# Designing an antibody Fv against a Streptomyces anti-sigma factor antagonist

The target is an anti-sigma factor antagonist from Streptomyces, possibly a single domain of the full protein. The site spans an acidic strand near its N-terminus, the neighboring strands and loops, and nearby helices.

Target sequence: MSEREPNLDVDVEIRDARTAVLSVAGELDMDTAGRLADHLAEQLGEGRHHLVLDLSALGFMDSSGLNVLIRSVHRAREAGGDLYLAAPNPAVRRILEITGVTTTLPPHDHLAQALAAAGGGR

Starting heavy and light variable domains: VH: QVQLVQSGGEVKKPGASVKVSCKASGYTSTSYFLSWVRQAPGQGLEWMGWINSKYDGTNYEQKFQGRVTMTTDTSTGTAYMELRSLTSDDTAVYYCARGRQDDKGPFFNRVMDVWGQGTTVTVSS VL: DIQLTQSPDSLAVSLGERATINCKSSQSLYNYDNRNDRLAWYQQKPGQPPKLLIYWASTRASGVPDRFSGSGSGTDFTLTISSLQAEDVAVYYCQQFSIRTSTFGGGTKVDIK

Predicted starting complex, target first:
Amino acid sequence: MSEREPNLDVDVEIRDARTAVLSVAGELDMDTAGRLADHLAEQLGEGRHHLVLDLSALGFMDSSGLNVLIRSVHRAREAGGDLYLAAPNPAVRRILEITGVTTTLPPHDHLAQALAAAGGGR
Amino acid sequence: QVQLVQSGGEVKKPGASVKVSCKASGYTSTSYFLSWVRQAPGQGLEWMGWINSKYDGTNYEQKFQGRVTMTTDTSTGTAYMELRSLTSDDTAVYYCARGRQDDKGPFFNRVMDVWGQGTTVTVSS
Amino acid sequence: DIQLTQSPDSLAVSLGERATINCKSSQSLYNYDNRNDRLAWYQQKPGQPPKLLIYWASTRASGVPDRFSGSGSGTDFTLTISSLQAEDVAVYYCQQFSIRTSTFGGGTKVDIK
């Protein structure tokens, strides 16, 4: 097996029966976006439909990453929950703005705000 | 060769702020996480937060959110941690720490292989 | 939030004997993508900053003597000093290093009996 030095790292922290926080570090691109998609799908399949995505350690995102976010918010909302974005850096925030994704997925400046939204969205 | 050198110790009054510097040398990486960790006298290690030097991302431990600001100056290789509204409970040695220069992935950046020498902050009336 | 509980708080071990320190996490630290546990061990001597001993639960950092070994997975981890030497008198800390946060255990003081 290859060395496990991917350009994307993902952590999942279970907050309660319906809510998980997923933190990402590195870059979301064609080579890595599928890994995030798999983690989000797993949480949804285990019943955690309120998914908080902490972007504070994410350096870069392209259209592959954006597609994962859009598909995942639709899946979360179909399950009765939502996807909440937290703390994108200026470059990632700009990408979200330019592509219009902020209309569907307005990011929160801080994780605490996203967590509050997730608790209120039950 | 790889070093983190911190600013000198400080004595502060309650209600003041302190800004500790941490200068890196011997590094060639443009992307790293720098953590700040403190240790009160006779106590264990307490993580305060990290800053990513390339993307200016930060994450602070909840008890410090609102009181701490971590910044970097990439032109000088210096990081700063400012803690505001000091109380006697903030008396501690403050360390900066980061991952190894040869880390190849984002996850190695959070292992604290290199530590500064520590900065003693004393808060007394 | 991930909590780490170390045991014992302190121990005294005769020179040349085995010292064992335990660390328990409130949540699994196993990362399936990397097939590793996000657990590190540090040694701290009085008046000095901590020194990294072990990361990924069982990988020795460069320059760390072979008598230091880490084991365990998931939520239960152990640091073992196979033959305690005088220079090993220190406080030892476990650390979880997730992306979002990091947590240290409360520490274990190791002394010579």
């Amino acid at each position: 097996m290859s060395e496990r030095e991917p350009n994307l790292d993902v952590d999942v922290e279970i907050r309660d029966a319906r809510t998980a926080v997923l933190s990402v570090a590195g870059e979301l691109d064609m080579d890595t976006a599928g890994r995030l998609a798999d983690h989000l799908a797993e949480q949804l399949g285990e019943g955690r439909h309120h998914l908080v995505l902490d972007l504070s350690a994410l350096g870069f995102m392209d259209s592959s990453g954006l597609n994962v976010l859009i598909r995942s918010v639709h899946r979360a909302r179909e399950a009765g929950g939502d996807l909440y974005l937290a703390a994108p850096n200026p470059a990632v925030r700009r990408i979200l703005e330019i592509t219009g994704v902020t209309t569907t997925l307005p990011p929160h400046d801080h994780l605490a705000q996203a967590l509050a939204a997730a608790g209120g969205g039950r | 060769q790889v070093q983190l050198v911190q600013s000198g110790g400080e004595v502060k009054k309650p209600g003041a702020s302190v800004k500790v510097s941490c200068k890196a040398s011997g590094y060639t990486s443009t992307s790293y996480f720098l953590s700040w960790v403190r240790q009160a006298p006779g106590q264990g290690l307490e993580w305060m937060g990290w800053i990513n030097s390339k993307y200016d991302g930060t994450n602070y431990e909840q008890k410090f959110q609102g009181r701490v600001t971590m910044t970097t100056d990439t032109s000088t290789g210096t990081a700063y941690m400012e803690l505001r509204s000091l109380t006697s409970d903030d008396t501690a040695v403050y360390y900066c720490a980061r991952g190894r220069q040869d880390d190849k992935g984002p996850f190695f950046n959070r292992v604290m292989d290199v530590w500064g020498q520590g900065t003693t902050v004393t808060v007394s009336s | 939030d991930i909590q780490l509980t170390q045991s014992p708080d302190s121990l005294a071990v005769s020179l040349g004997e085995r010292a064992t320190i335990n660390c328990k996490s409130s949540q699994s630290l196993y990362n399936y993508d990397n097939r590793n546990d996000r657990l590190a061990w540090y040694q701290q001597k009085p008046g000095q900053p901590p020194k990294l001993l072990i990361y990924w639960a069982s990988t020795r950092a460069s320059g760390v003597p072979d008598r230091f070994s880490g084991s365990g997975s998931g939520t239960d981890f152990t640091l073992t000093i196979s033959s305690l030497q005088a220079e090993d008198v220190a406080v030892y800390y476990c650390q979880q290093f997730s992306i979002r946060t990091s947590t240290f255990g409360g520490g274990t003081k190791v002394d010579i009996k």

All structures and binding outcomes here come from computation, and none has been tested by experiment. Each mutant is compared with the parent sequence, meaning the best design up to that point. Numbering runs sequentially along each chain. Antibody residues are marked heavy or light, and their contact partners are always target residues.

## The light loops and CDR-H3 along the acidic strand

The first mutant combines heavy Phe107 to Glu, light Asp33 to Val and light Ser98 to Gln. Heavy Phe107 rests against target Pro6 and Asp9, light Asp33 meets Arg35 and hydrogen bonds to His39, and light Ser98 grazes Asp11. The mutant comes out far behind in the prediction, with no reliable placement on the target. A carboxylate near Asp9 and the removal of a hydrogen-bonding side chain are both plausible costs, but their effects cannot be separated.

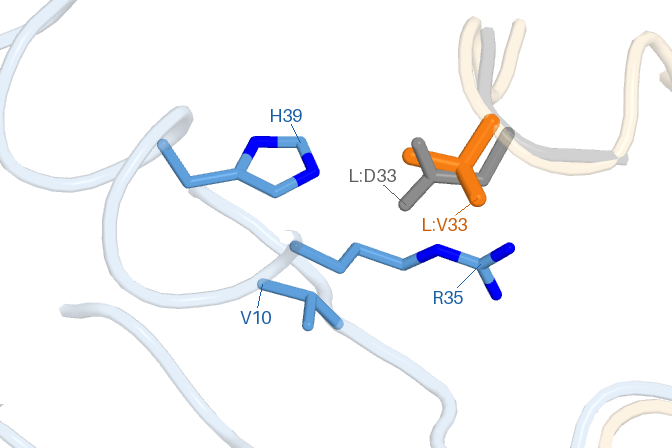
Light Asp33 to Val is overlaid on the parent pose near target Val10, Arg35 and His39, with the old side chain gray, the new one orange and target residues blue. Dashes in these pictures mark polar contacts in a single prediction; a bond that most other predictions lack is treated as absent in the text.

Heavy Gly105 to Asp, heavy Phe108 to Leu and light Arg35 to Thr alter more peripheral positions. Neither heavy residue has a consistent partner, and light Arg35 only brushes target Met1. The prediction puts this mutant far behind and leaves its pose uncertain. Direct contacts do not explain the loss, though added negative charge or an altered loop shape might.

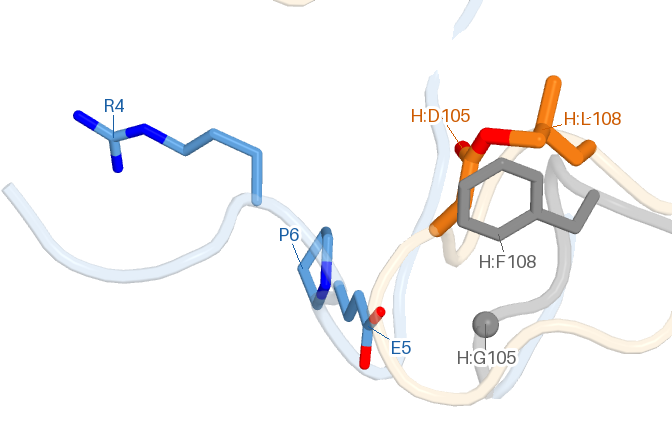
Heavy Gly105 to Asp and Phe108 to Leu are overlaid on the parent pose near target Arg4, Glu5 and Pro6.

Light Asn34 to Arg changes a CDR-L1 residue in marginal contact with target Pro6 and Asp9. It comes out ahead in the prediction and becomes the parent sequence. The pose shifts, and the arginine forms a salt bridge with Asp9. Reaching this acid probably outweighs sitting near the like charge of target Arg35.

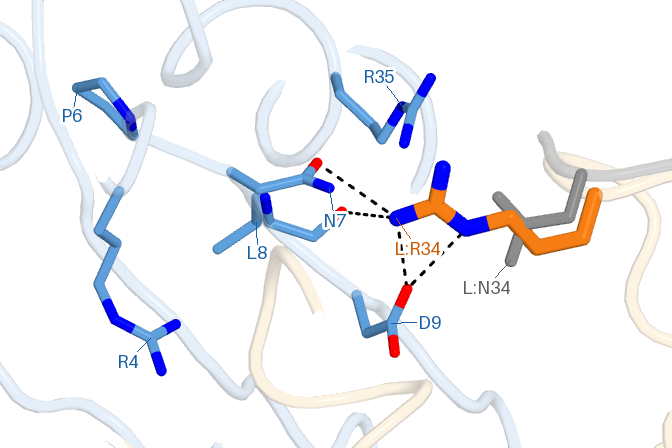
Light Asn34 to Arg is shown with target residues including Pro6, Asp9 and Arg35.

Another mutant joins heavy Thr58 to Asp, light Arg38 to Asn and light Ile99 to Ala. Heavy Thr58 skims target Ser56, and light Arg38 pairs with Asp9 and Asp11. Light Ile99, in CDR-L3, lies across Asp9, Val10, Asp11, Ser23, Val24 and Ala25, with a backbone hydrogen bond to Asp11. The predicted result falls far behind.

Heavy Asp58 remains marginal, light Asn38 offers only a hydrogen bond to Asp11, and light Ala99 keeps the backbone bond but packs against just Asp11 and Ser23. Heavy Arg110 also loses its salt bridge to Asp9. Reduced charge pairing and packing may both contribute, and a new backbone bond between light Asp1 and Glu13 does not compensate.

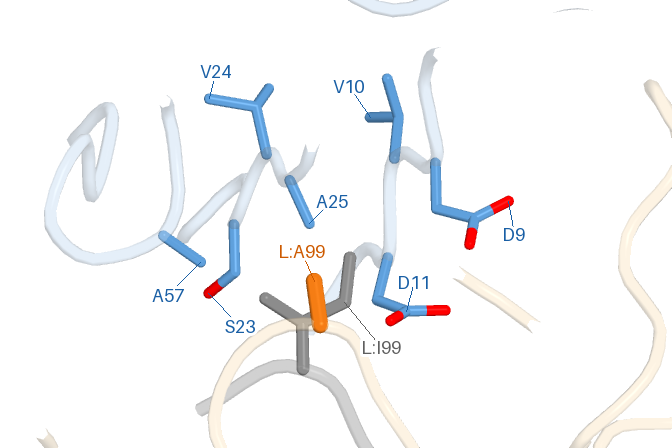
Light Ile99 to Ala is shown among target Asp9 to Asp11, Ser23 to Ala25 and Ala57.

Heavy Gly105 to Leu comes with light Arg34 to Trp and light Ile99 to Asn. The glycine grazes target Asn7, the arginine pairs with Asp9, and the isoleucine covers the two strands. This mutant lands far behind in the prediction, without a dependable pose. It removes a positive charge, makes a packing residue polar and restricts a flexible backbone position, any of which could matter.

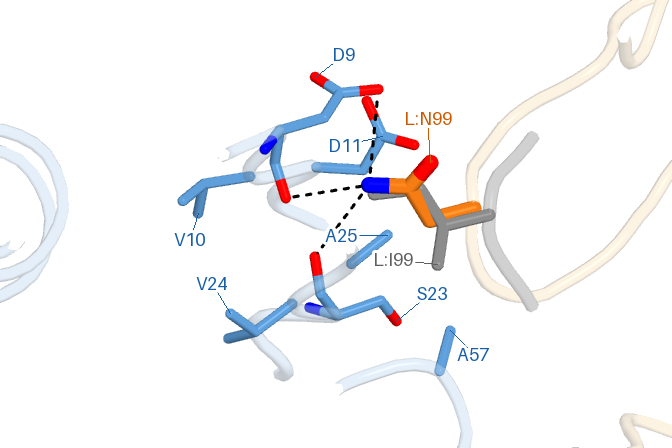
Light Ile99 to Asn is shown with target Asp9 to Asp11 and Ser23 to Ala25.

Heavy Phe33 to Leu, light Ile99 to Val and light Arg100 to Tyr are tested together. Heavy Phe33 contacts target Ala57, and light Ile99 spans its usual patch. Light Arg100 pairs with Glu13 and touches Leu111, close to the like-charged Arg15. The prediction leaves the mutant far behind and cannot place it with confidence. Valine is only a methylene smaller than isoleucine, but the accompanying changes hide whether that is tolerated.

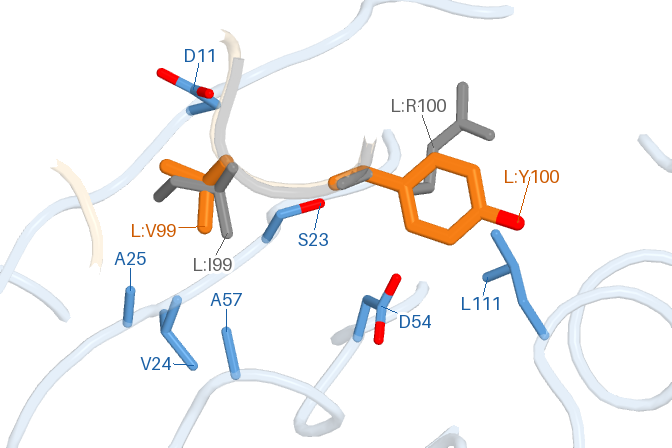
Light Ile99 to Val and Arg100 to Tyr are overlaid on the parent pose near target Asp11, Ala25, Asp54 and Leu111.

Heavy Phe107 to Tyr adds a hydroxyl to a CDR-H3 residue that now lies against target Asn7 and Asp9 and makes a backbone hydrogen bond to Asp9. It comes out about level in the prediction, so phenylalanine stays. The tyrosine only brushes Asn7, and heavy Arg110 loses its Asp9 salt bridge. Why these losses cost so little is unclear.

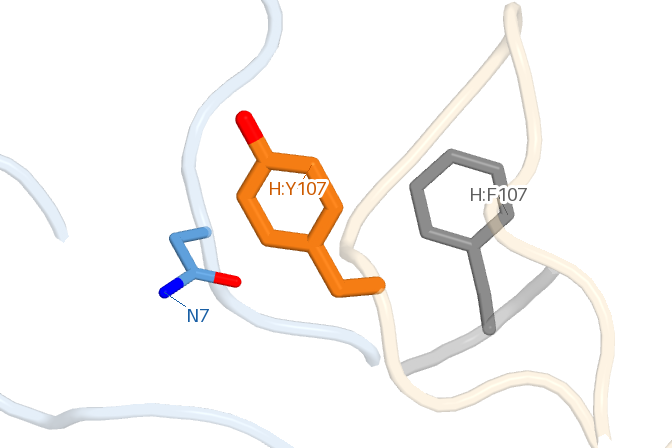
Heavy Phe107 to Tyr is shown near target Asn7, with the parent overlaid on the mutant pose.

The next mutant carries heavy Asn109 to Asp, light Asn31 to Arg and light Ser98 to Ala. Heavy Asn109 has no regular partner, light Asn31 hydrogen bonds to target Asp11 and the Val10 backbone, and light Ser98 just reaches Asp11. It comes out far behind in the prediction, and no convincing pose emerges. Arginine may be too long to replace the asparagine's close hydrogen bonds, although the new acid in CDR-H3 is also a suspect.

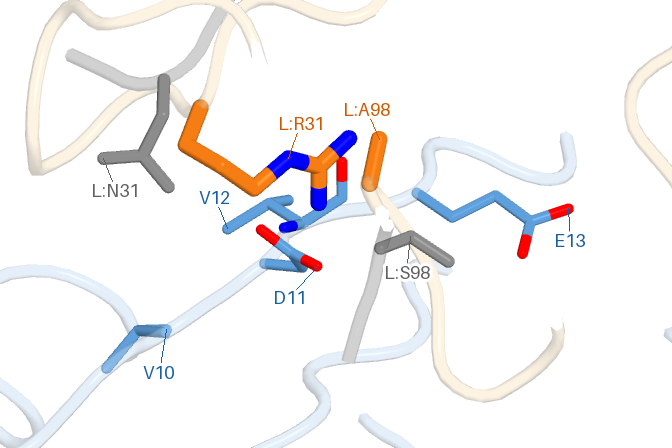
Light Asn31 to Arg and Ser98 to Ala are overlaid on the parent pose beside target Val10 to Glu13.

## Basic side chains around target Asp9, Asp11 and Glu5

Heavy Arg110 to Val replaces a salt-bridge partner of target Asp9. The prediction is essentially unchanged, and the parent sequence is kept. The valine makes no lasting contact, the pose shifts, and light Arg38 also loses Asp9, while light Arg34 is no longer close to target Arg35. That relief may offset the losses, or Asp9 may simply have more basic partners than it needs.

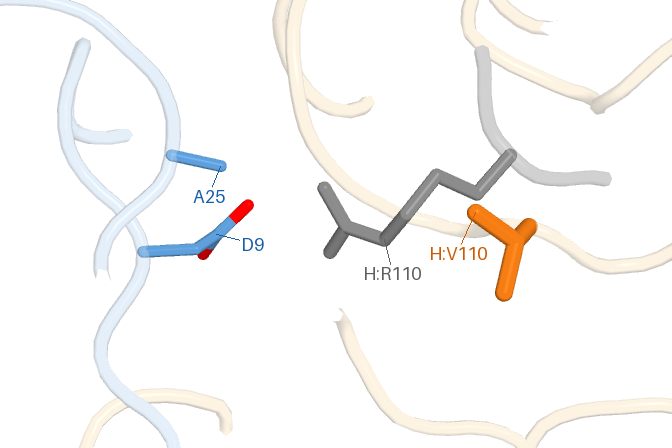
Heavy Arg110 to Val is shown with target Asp9 and Ala25.

Light Arg38 to Lys keeps the charge of a residue that bridges target Asp9 and Asp11 and packs against the latter. This mutant comes out ahead in the prediction and takes over as the parent sequence. Lysine preserves those interactions, and light Asn31 gains a hydrogen bond to Asp9. Light Arg34 gives up both its Asp9 salt bridge and its proximity to target Arg35. The smaller charged group may let CDR-L1 settle more comfortably along the strand.

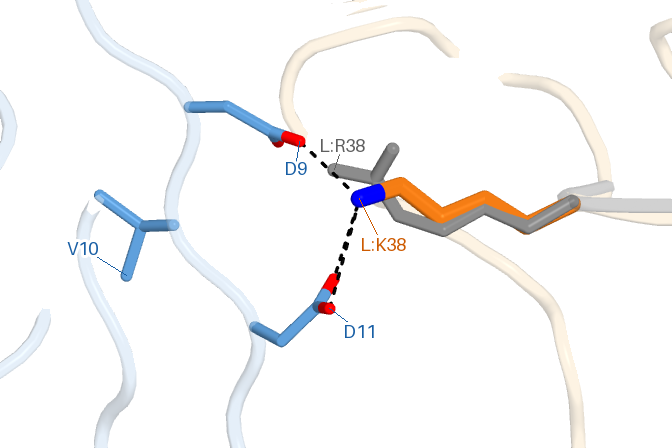
Light Arg38 to Lys is shown with target Asp9, Val10 and Asp11.

Heavy Lys104 to Thr removes a charge in glancing contact with target Glu5. The two designs come out about even in the prediction, and lysine is retained. Threonine finds no consistent partner, suggesting that this position contributes little.

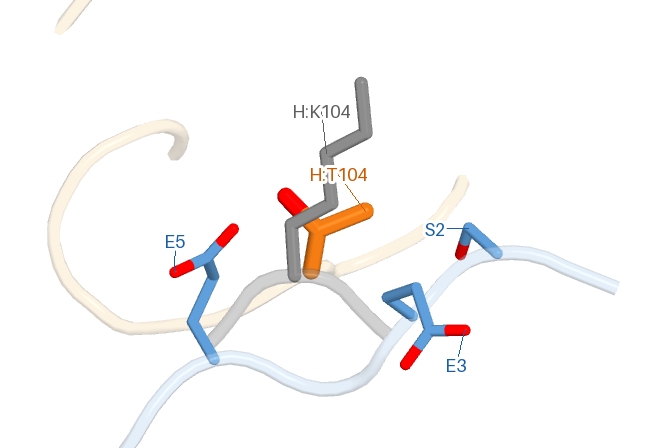
Heavy Lys104 to Thr is shown near target Ser2, Glu3 and Glu5.

## CDR-L3 across the two strands

Light Ile99 to Leu rearranges the branching of the side chain that covers target Asp9 to Asp11 and Ser23 to Ala25. On its own, it puts the mutant far behind in the prediction. Leucine keeps the backbone hydrogen bond to Asp11 and most of the packing, but loses Val10. That modest difference hardly explains so large a drop, although it suggests that shape matters beyond size and hydrophobicity.

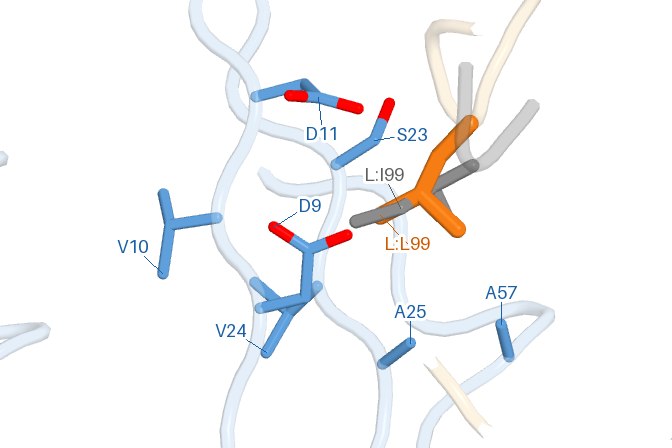
Light Ile99 to Leu is shown among target Asp9 to Asp11, Ser23 to Ala25 and Ala57.

Light Ile99 to Thr alters the same strand contact alongside heavy Tyr55 to Lys and heavy Arg110 to Gln. In the parent sequence, heavy Tyr55 hydrogen bonds to target Glu27 and rests on Gly59, while heavy Arg110 now only skims Ala25. The mutant trails far behind in the prediction, with its placement unresolved. Threonine branches like isoleucine but is smaller and polar, which may spoil the fit, though losing the tyrosine could matter too.

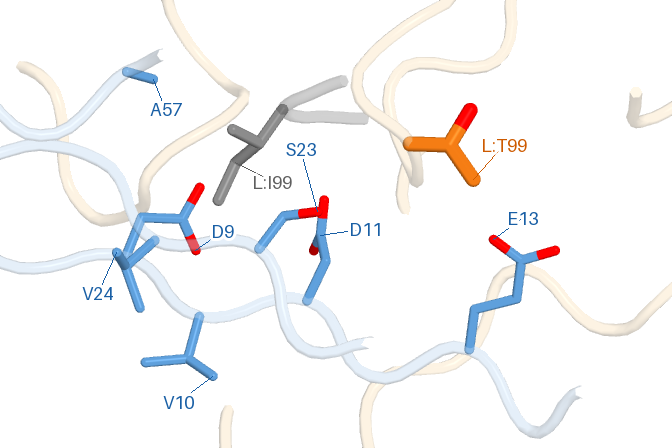
Light Ile99 to Thr is overlaid on the parent pose near target Asp9 to Asp11, Ser23 and Val24.

Light Ile99 to Arg swaps the residue packed between target Asp9, Asp11 and Ala25 for a long, positive one. It comes out far behind in the prediction and yields no trustworthy pose. Despite the neighboring acids, this spot appears to need compact packing that arginine cannot supply.

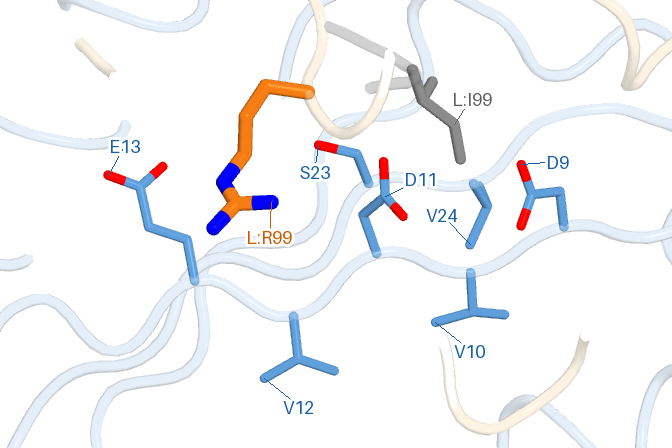
Light Ile99 to Arg is overlaid on the parent pose near target Asp9 to Glu13, Ser23 and Val24.

Light Ile99 to Trp puts a large aromatic group in place of the side chain spanning those strands. The prediction sets it far behind. The backbone bond to target Asp11 survives, but the pose shifts, tryptophan packs only against Ala25, and light Asp33 loses its packing with His39. The ring is probably too bulky to sit where isoleucine does.

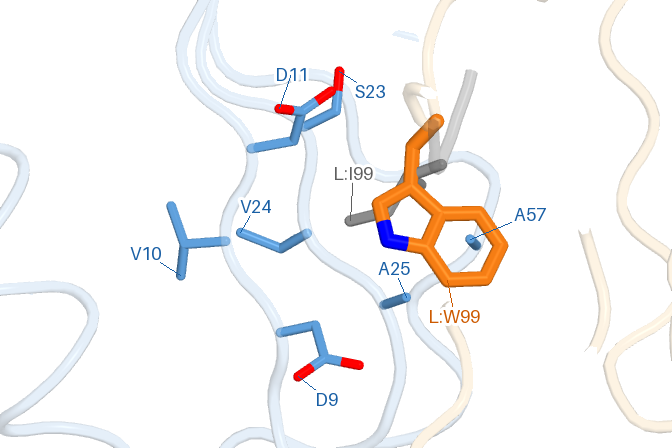
Light Ile99 to Trp is shown with target Asp9 to Asp11, Ser23 to Ala25 and Ala57.

## CDR-H2 and the target loops

Heavy Gly57 to Asn, heavy Asn59 to Met and heavy Asp103 to Val arrive together. The glycine grazes target Ser56, and the other two have no stable contact. The mutant comes out ahead in the prediction and becomes the parent sequence.

Heavy Asn57 hydrogen bonds to the backbone of Ser56 and Leu58, and both bonds to and packs against Asn89. Heavy Met59 brushes Ser56, while heavy Val103 still has no regular partner. As the pose shifts, heavy Tyr55 gains packing with Glu27, and heavy Pro106 and Phe107 engage Asp9. Light Asn31 and Lys38 lose their bonds to Asp9, and light Arg100 its salt bridge to Glu13. The asparagine, whose amide suits exposed backbone, is the most visible candidate for the gain, but no mutant isolates it.

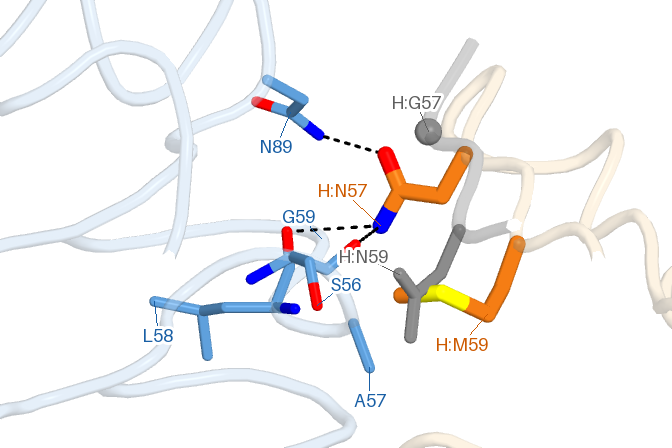
Heavy Gly57 to Asn and Asn59 to Met are shown beside target Ser56 to Gly59 and Asn89.

## What the target asks of a binder

The best design carries light Arg34 and Lys38 with heavy Asn57, Met59 and Val103. It comes out far ahead of the starting Fv in the prediction, with a confidently modelled interface.

Final sequences: VH: QVQLVQSGGEVKKPGASVKVSCKASGYTSTSYFLSWVRQAPGQGLEWMGWINSKYDNTMYEQKFQGRVTMTTDTSTGTAYMELRSLTSDDTAVYYCARGRQDVKGPFFNRVMDVWGQGTTVTVSS VL: DIQLTQSPDSLAVSLGERATINCKSSQSLYNYDRRNDKLAWYQQKPGQPPKLLIYWASTRASGVPDRFSGSGSGTDFTLTISSLQAEDVAVYYCQQFSIRTSTFGGGTKVDIK

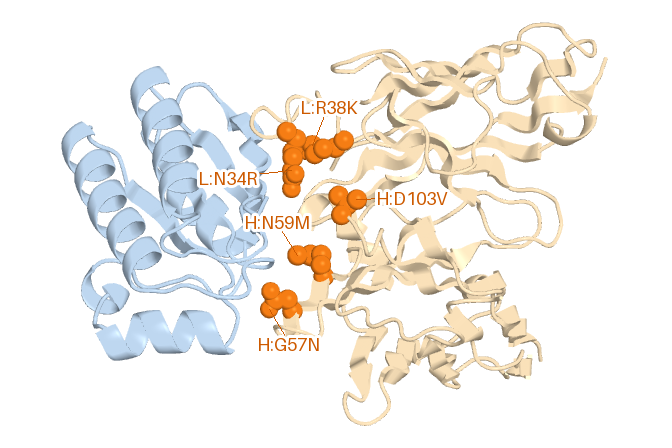
The final complex shows the target in pale blue and the Fv in pale orange, with side chains that differ from the start as orange spheres.

The predictions favor isoleucine at light 99, packed across target Asp9 to Asp11 and Ser23 to Ala25. Leucine, arginine and tryptophan each fall far behind on their own, and the smaller replacements, tested only in combinations, all belong to mutants that do likewise.

Around that anchor, they favor well-placed positive charge. In the final model, light Arg34 pairs with target Glu5 and Asp9, light Lys38 with Asp11, and light Arg100 with Asp54 beside Leu111. Light Asn31 bonds to the Val10 backbone, and light Asp33 complements Arg35 and His39. Heavy Lys104 and Arg110 appear more replaceable.

On the heavy side, the model places Pro106 and Phe107 along the acidic strand, Trp50 against target Ala57, Tyr55 at Glu27 and Gly59, and the Asn57 amide at the Ser56 and Leu58 backbone and Asn89. New acids in CDR-H3 deserve caution, since they appear only in combinations that fall far behind. Above all, the predictions argue against reshaping light Ile99.